Student: The target is an archaeal MarR family transcriptional regulator.

Target sequence: MRISKEKKDKISEQILAYLYSINPKPAFTAHIAREIARDEEFVKKLLMKLKKKGLVTQIKKNPQGIDYSRRIRWKLSSQAYKIYKQNQ

Starting nanobody: QVQLQESGGGLVQAGGSLRLSCAGSGRNLEPIMWAWFRQAPGKEREFVSSILEIFKLTVYRDSVKGRFTIARDNAANAVYLQMNSLKPEDTAVYYCAAGENLGRYDYWGQGTQVTVSS

The predicted pose of the binder on its target:
Amino acid sequence: MRISKEKKDKISEQILAYLYSINPKPAFTAHIAREIARDEEFVKKLLMKLKKKGLVTQIKKNPQGIDYSRRIRWKLSSQAYKIYKQNQ
Amino acid sequence: QVQLQESGGGLVQAGGSLRLSCAGSGRNLEPIMWAWFRQAPGKEREFVSSILEIFKLTVYRDSVKGRFTIARDNAANAVYLQMNSLKPEDTAVYYCAAGENLGRYDYWGQGTQVTVSS
């Protein structure tokens, strides 16, 4: 299945708008996915791309005693937040 | 491999208007941010305006806010700078830039001269 670039961009906008609305609180991938009614694995893939582009920051929990189950939290990067705030 | 080309520069009287265009060419050009910079003779290059691809969010240098408008045309893979109420201090070579990561501009054009006479 191929999702168009335009549709991926619109979903990414929903992610970023949500993270802006709750800033400075970070959100878990699952919470973001529920808020925008999208698949969690798909949202995680988009968040990774947004992180690579410098738009979001990943906040990892301390993995004390947890094998692979790190729960990743996300927030806007400082630069992205400033840009969004300036456009209010 | 990736090329940015500015156009639309020229000579204009103070109070006049110009519209700059920047077209991107090349493979896999997927910038998240487009920007205009300018450099007057003997001065450092300075930021003019930018547009973030997501949400079309814009930033302007204070001295041009309200006079300049940046706009994005995704279909044409182009960005524009509408410059109104031009002043002699706007005289500079204007550069188009694009970046694939926030805070960095990976691609630059050759520049287009804008001259505002009094």

All structures and binding outcomes here are computed rather than measured.

Does Leu52→Ile + Glu100→Gln + Leu102→Ala, numbered sequentially along the nanobody, show enhanced affinity over the starting design, our reference?

Tutor: No, predicted affinity is diminished. In the reference, CDR2's Leu52 rests on target Leu55, while CDR3's Glu100 only grazes target Lys53. Binder Leu102 makes a backbone-to-backbone hydrogen bond with that lysine and lies against target Gly54, Leu55, Gln79, Ala80 and Ile83. Alanine would plausibly leave this patch underfilled, but the mutant has no reliable pose, and the mutations cannot be separated.

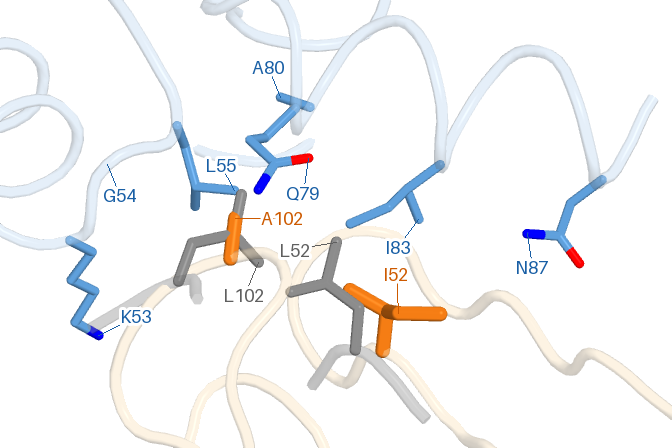
Leu102→Ala and Leu52→Ile near target Lys53, Leu55 and Ile83, with old side chains gray, new ones orange and target residues blue. Only one of the repeated predictions is pictured each time, with dashes for its possible hydrogen bonds; the description keeps to bonds found in a majority of the models.

Student: I claim Phe55→Gly is a better binder than the reference. Agree or disagree?

Tutor: Agree, it is predicted to bind far better, and it becomes the reference. The CDR2 phenylalanine lies against target Glu13, Leu16 and Tyr84, whereas glycine hardly reaches Glu13. Binder Ile54 loses contact with target Asp9, but binder Glu30 and Gly103 gain backbone hydrogen bonds to target Lys53 and Gln79, respectively. Perhaps the ring, despite its contacts, keeps the loops from settling, or glycine permits a better backbone shape.

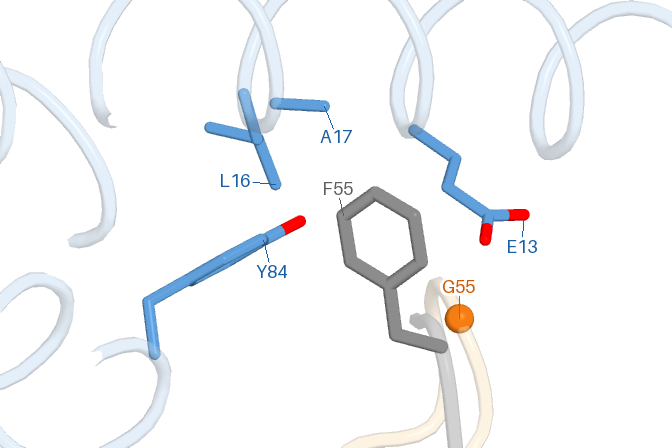
Phe55→Gly beside target Glu13, Leu16 and Tyr84.

Student: Can I order Ile54→Phe + Leu57→Phe without worrying about losing binding?

Tutor: No, predicted binding drops sharply. In CDR2, Ile54 touches target Ser12 and Glu13, and Leu57 covers target Ile83, Tyr84 and Asn87. The mutant cannot be placed with confidence. Both positions remain hydrophobic, so the trouble may be fitting rigid rings against these helices.

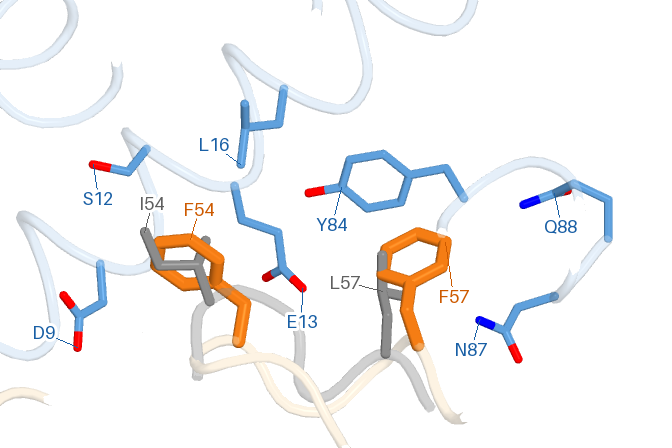
Ile54→Phe + Leu57→Phe near target Ser12, Glu13, Tyr84 and Asn87.

Student: Does Leu52→Ser show enhanced affinity over the reference?

Tutor: No, predicted affinity is greatly diminished. Binder Leu52 meets target Leu55, and with serine no dependable complex emerges. Since this mutation stands alone, it shows that the position matters, probably because a small polar side chain cannot replace leucine's hydrophobic packing.

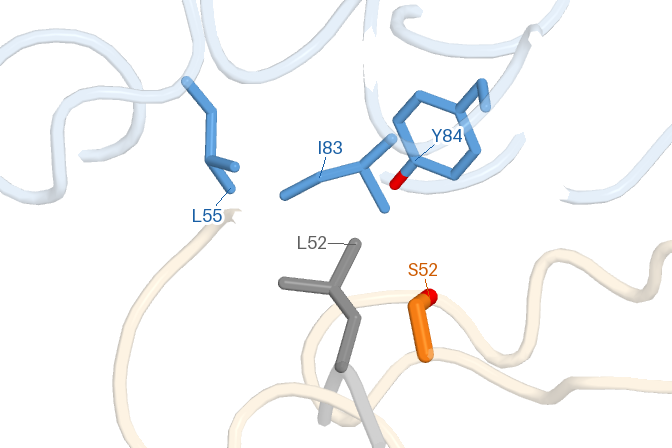
Leu52→Ser beside target Leu55, Ile83 and Tyr84.

Student: Suppose I say Leu102→Ser beats the reference. Do you agree?

Tutor: I disagree; it is predicted to bind far worse. Leucine spans the target patch from Gly54 and Leu55 across to Ala80 and Ile83, while the mutant finds no convincing pose. Serine could in principle keep the backbone bond to target Lys53, which suggests that the nonpolar side chain is what anchors CDR3.

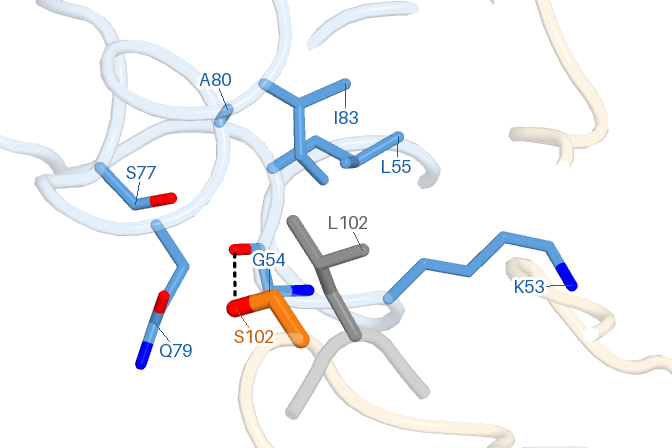
Leu102→Ser among target Lys53, Leu55, Ala80 and Ile83.

Student: Can I order Ile54→Tyr + Glu100→Ile + Gly103→Thr without risking binding?

Tutor: No, expect a large drop. Tyr54 keeps isoleucine's contacts, adds target Asp9, Leu16, Leu50 and Leu55, and hydrogen-bonds to target Lys53. Binder Glu53 gains a salt bridge to target Lys5, and binder Gly55 a backbone bond to target Glu13. Ile100 stays marginal, while the backbone bonds from binder positions 103 and 30 to target Gln79 and Lys53 vanish. Those losses may matter, but the lesson is that more contacts need not mean a better design.

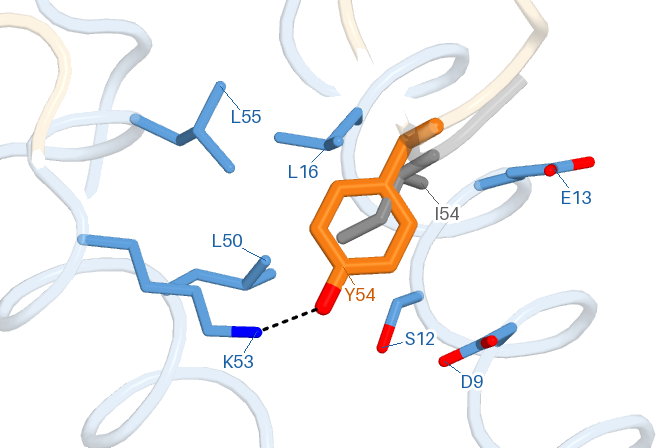
Ile54→Tyr among target Asp9, Glu13, Leu16 and Lys53.

Student: Does Ile32→Val + Ile54→Leu enhance affinity?

Tutor: Yes, predicted affinity is enhanced, making this the reference. In CDR1, Val32 keeps isoleucine's contacts with target Lys53 and Leu55. Leu54 reaches target Asp9 as well as Ser12 and Glu13. Binder Met33 now meets target Ile83, although binder Glu30 loses its backbone bond. Leucine's different branching may suit the helix, but neither mutation can be credited alone.

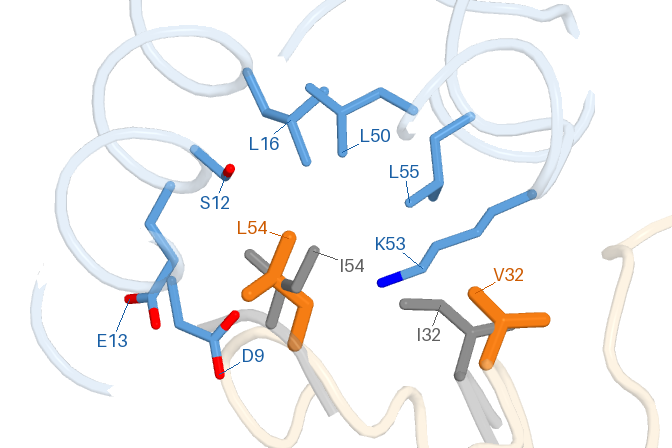
Ile32→Val + Ile54→Leu near target Asp9, Glu13, Lys53 and Leu55.

Student: My claim is that Val32→Arg + Leu57→Ile + Asn101→Asp binds better. Agree or disagree?

Tutor: Disagree; it is modelled as far worse, with no trustworthy pose. In the reference, CDR3's Asn101 hydrogen-bonds to the backbone of target Lys52, and aspartate lacks its amide donor. Arg32 would bring positive charge toward target Lys53, and Ile57 would reshape the packing against target Ile83 and Tyr84. Any of these could contribute.

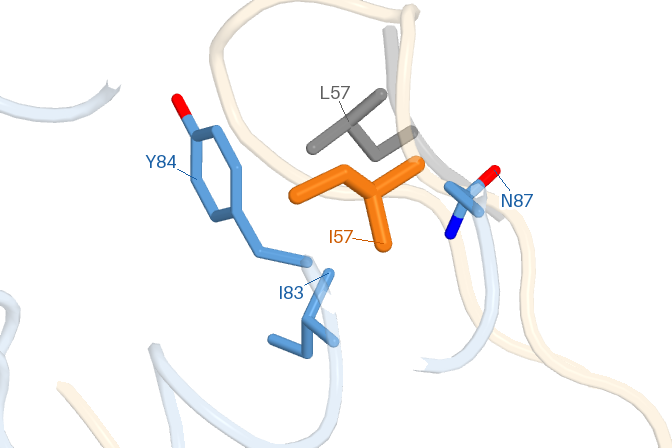
Leu57→Ile, overlaid on the reference pose, beside target Ile83, Tyr84 and Asn87.

Student: Is Leu57→Tyr + Leu102→Gln safe to order?

Tutor: No, predicted binding falls steeply. Gln102 keeps the backbone bond to target Lys53 but gives up target Leu55, Ala80 and Ile83. Tyr57 also loses Ile83, and binder Leu52 leaves target Leu55. Binder Gly55 gains a backbone bond to target Glu13, apparently too little to offset the lost hydrophobic packing.

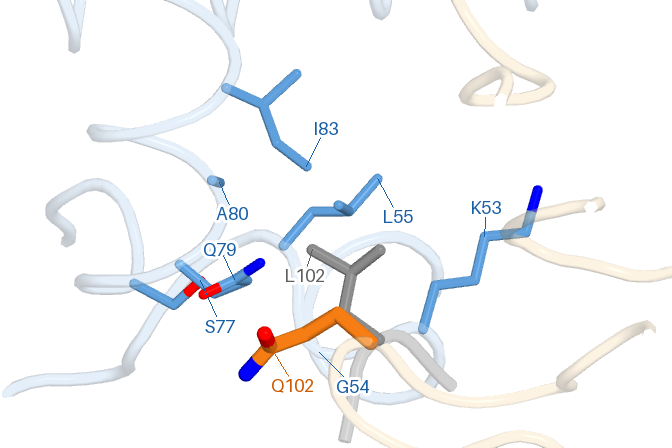
Leu102→Gln among target Lys53, Leu55, Ala80 and Ile83.

Student: Does Leu57→Tyr + Asn101→Tyr show enhanced affinity?

Tutor: No, predicted affinity is comparable, so the reference stays. Tyr101 trades the bond to target Lys52's backbone for packing along Lys52, Lys53 and Gly54. Tyr57 again loses target Ile83, and binder Gly55 again bonds to target Glu13. Tolerance of Tyr57 here points to Gln102 as the likelier problem in the previous mutant.

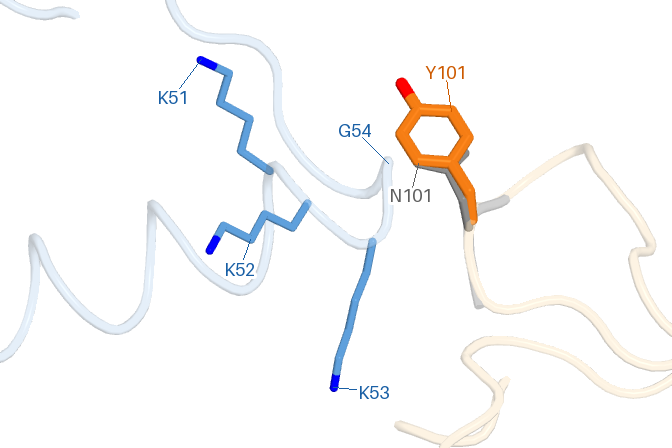
Asn101→Tyr beside target Lys52, Lys53 and Gly54.

Student: I propose that Leu54→Asn + Asn101→Asp + Gly103→Asp is a better binder. Agreed?

Tutor: No, it is predicted to bind far worse, and its placement is uncertain. Asn54 would weaken the nonpolar packing along target Asp9, Ser12 and Glu13, and Asp101 might forfeit the bond to target Lys52. Asp103 adds bulk and charge where glycine just brushes target Gln79. Their separate effects are unknown.

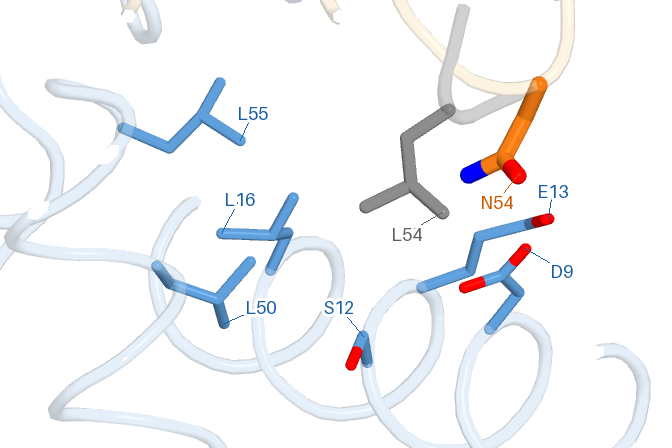
Leu54→Asn, overlaid on the reference pose, near target Asp9, Ser12 and Glu13.

Student: Can I order Leu52→Phe + Leu54→Arg without losing binding?

Tutor: No, a severe loss is expected. The leucines normally meet target Leu55 and the helix bearing Asp9 and Glu13. Arginine might look suited to those acids, yet no credible complex forms. Both replacements are larger, so crowding may outweigh any charge attraction.

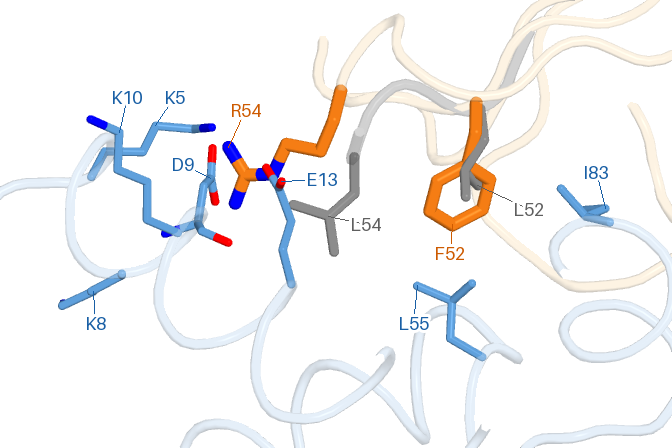
Leu52→Phe + Leu54→Arg, overlaid on the reference pose, near target Asp9, Glu13 and Leu55.

Student: Does Leu52→Phe alone enhance affinity?

Tutor: No, computed affinity is much diminished. The ring contacts target Ile83 instead of Leu55, and binder Met33 loses Ile83. Binder Leu54 gains target Leu16, while binder Glu53 forms a salt bridge with target Lys53 but approaches the like-charged Asp9. Together with the serine result, this suggests that position 52 needs both hydrophobicity and moderate size.

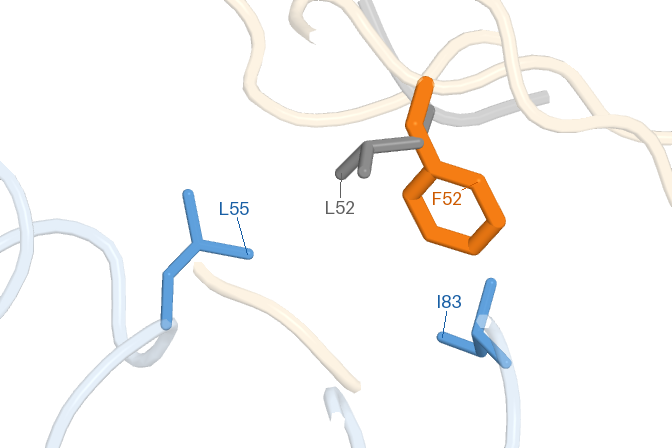
Leu52→Phe beside target Leu55 and Ile83.

Student: I claim Val32→Glu + Asn101→Gln + Leu102→Asn improves on the reference. Agree or disagree?

Tutor: Disagree; predicted binding is far worse, without a well-defined pose. Glu32 would put charge beside target Leu55, and Gln101 lengthens the side chain that bonds to target Lys52. Asn102 makes the apparent hydrophobic anchor polar, echoing serine there, though its effect is not isolated.

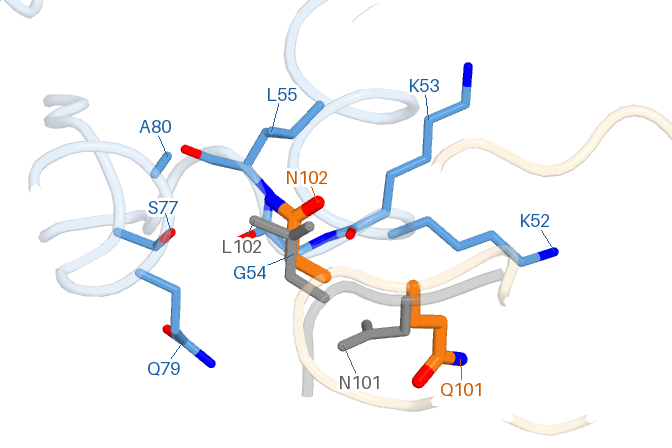
Asn101→Gln and Leu102→Asn, overlaid on the reference pose, near target Lys52, Leu55 and Ala80.

Student: Can I order Leu54→Phe and count on keeping binding?

Tutor: No, predicted binding drops heavily. Phenylalanine retains target Asp9, Ser12 and Glu13 and adds Leu16, Leu50 and Leu55. Binder Gly55 bonds to target Glu13, and binder Glu53 pairs with target Lys53 but nears Asp9, while binder Met33 loses target Ile83. These contacts don't readily explain so large a drop, though every mutant with a ring at 54 fares badly.

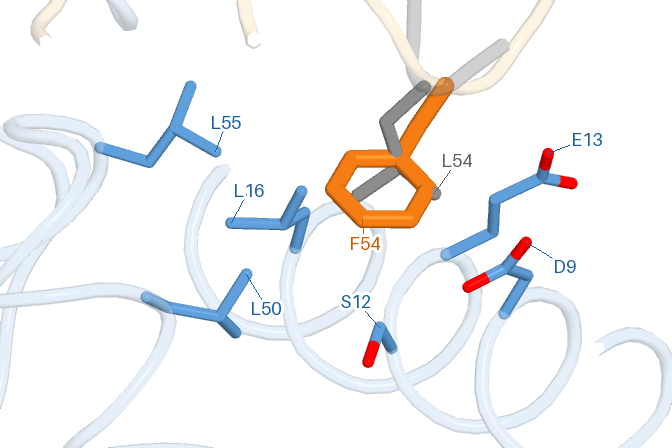
Leu54→Phe among target Asp9, Glu13, Leu16, Leu50 and Leu55.

Student: Does Glu30→Asn + Leu52→Met + Leu57→Thr show enhanced affinity?

Tutor: No, predicted affinity is strongly diminished, and the pose is unresolved. Binder Glu30 has no steady contact to lose, so suspicion falls on CDR2. Flexible methionine may fit target Leu55 less well, and small, polar threonine may cover target Ile83 and Tyr84 poorly.

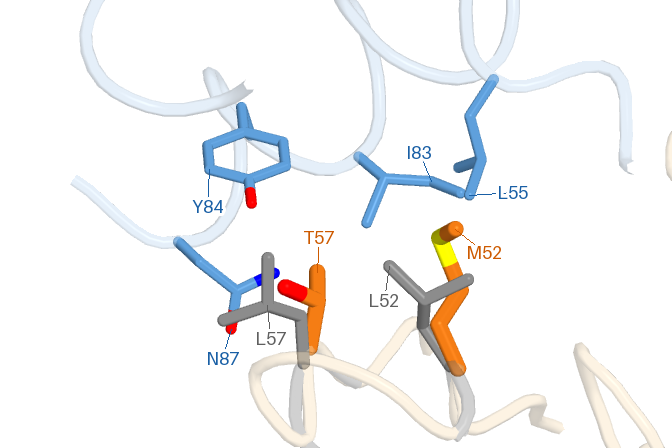
Leu52→Met and Leu57→Thr, overlaid on the reference pose, near target Leu55, Ile83 and Tyr84.

Student: Suppose I say Leu29→Asp + Glu30→Asp + Leu57→Pro binds better. Do you agree?

Tutor: I agree, it is predicted to bind better and becomes the reference. In CDR1, position 29 still has no steady partner, but Asp30 now forms salt bridges with target Lys5 and Lys53. Pro57 keeps leucine's contacts with target Ile83, Tyr84 and Asn87. Binder Leu52 shifts from target Leu55 to Ile83 and Tyr84, binder Met33 loses Ile83, and binder Glu53 nears target Asp9. Charge pairing and a stiffer CDR2 may both help, but neither is isolated.

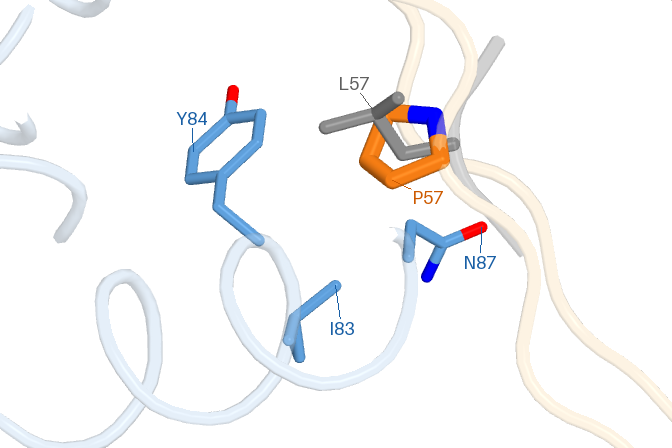
Leu57→Pro beside target Ile83, Tyr84 and Asn87.

Student: Can I order Asp30→Gly + Leu52→Gln + Asn101→Lys without worry?

Tutor: No, binding is expected to drop. Gly30 replaces the salt bridges with a backbone bond to target Lys53. Gln52 exchanges packing against target Ile83 and Tyr84 for contact with Leu55 and a hydrogen bond to Tyr84. Lys101 loses the bond to target Lys52 and lies along Lys53 and Gly54. Removing an acid and adding a base probably suits this lysine-rich surface poorly.

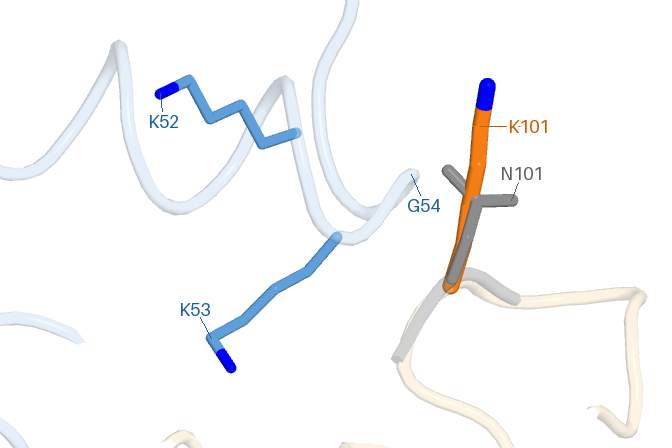
Asn101→Lys beside target Lys52, Lys53 and Gly54.

Student: Does Pro57→Glu + Leu102→Phe enhance affinity over the reference?

Tutor: No, predicted affinity is far lower, with no reliable placement. Glutamate would put charge where proline covers target Ile83 and Tyr84, and phenylalanine may overfill leucine's site between target Leu55 and Ala80. Either could be responsible.

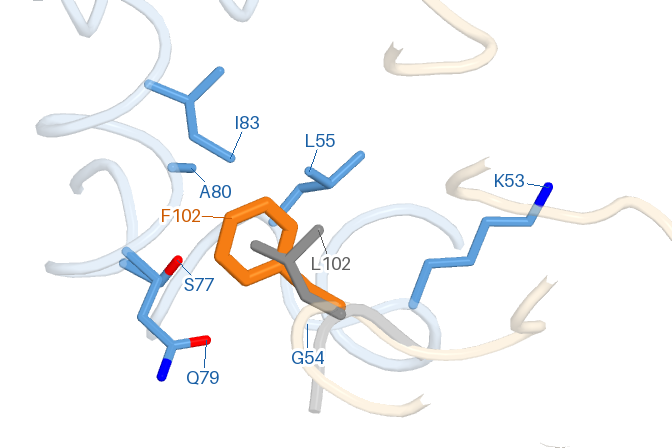
Leu102→Phe among target Lys53, Leu55, Ala80 and Ile83.

Student: Which design comes out best overall?

Tutor: The one carrying Leu29→Asp + Glu30→Asp + Ile32→Val + Ile54→Leu + Phe55→Gly + Leu57→Pro. It is predicted to bind far better than the start, with a confidently modelled interface.

Its sequence is: QVQLQESGGGLVQAGGSLRLSCAGSGRNDDPVMWAWFRQAPGKEREFVSSILELGKPTVYRDSVKGRFTIARDNAANAVYLQMNSLKPEDTAVYYCAAGENLGRYDYWGQGTQVTVSS

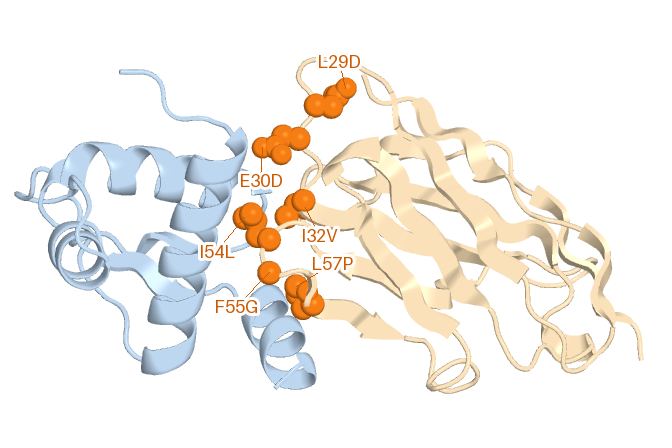
The final complex, with the target pale blue, the binder pale orange and side chains that differ from the start as orange spheres.

Student: So what does this target want from a binder?

Tutor: The predictions favor medium-sized aliphatic side chains at the core. Binder Leu102 covers target Leu55, Ala80 and Ile83 while bonding to Lys53's backbone. Binder Leu52 meets target Ile83 and Tyr84, and binder Leu54 lies along target Asp9, Glu13 and Leu16. The binder's Val32, Pro57 and Val59 extend this nonpolar surface, and glycine is strongly preferred to phenylalanine at 55.

Around that core, they favor an acid at binder position 30 facing target Lys5 and Lys53. Binder Thr58 and Asn101 supply hydrogen bonds to target Asn87 and Lys52, although tyrosines at 57 and 101 are tolerated together. They argue against aromatic rings at binder positions 52, 54 and 55, against small or polar replacements for Leu52 or Leu102, and against choosing a mutation simply because it adds contacts.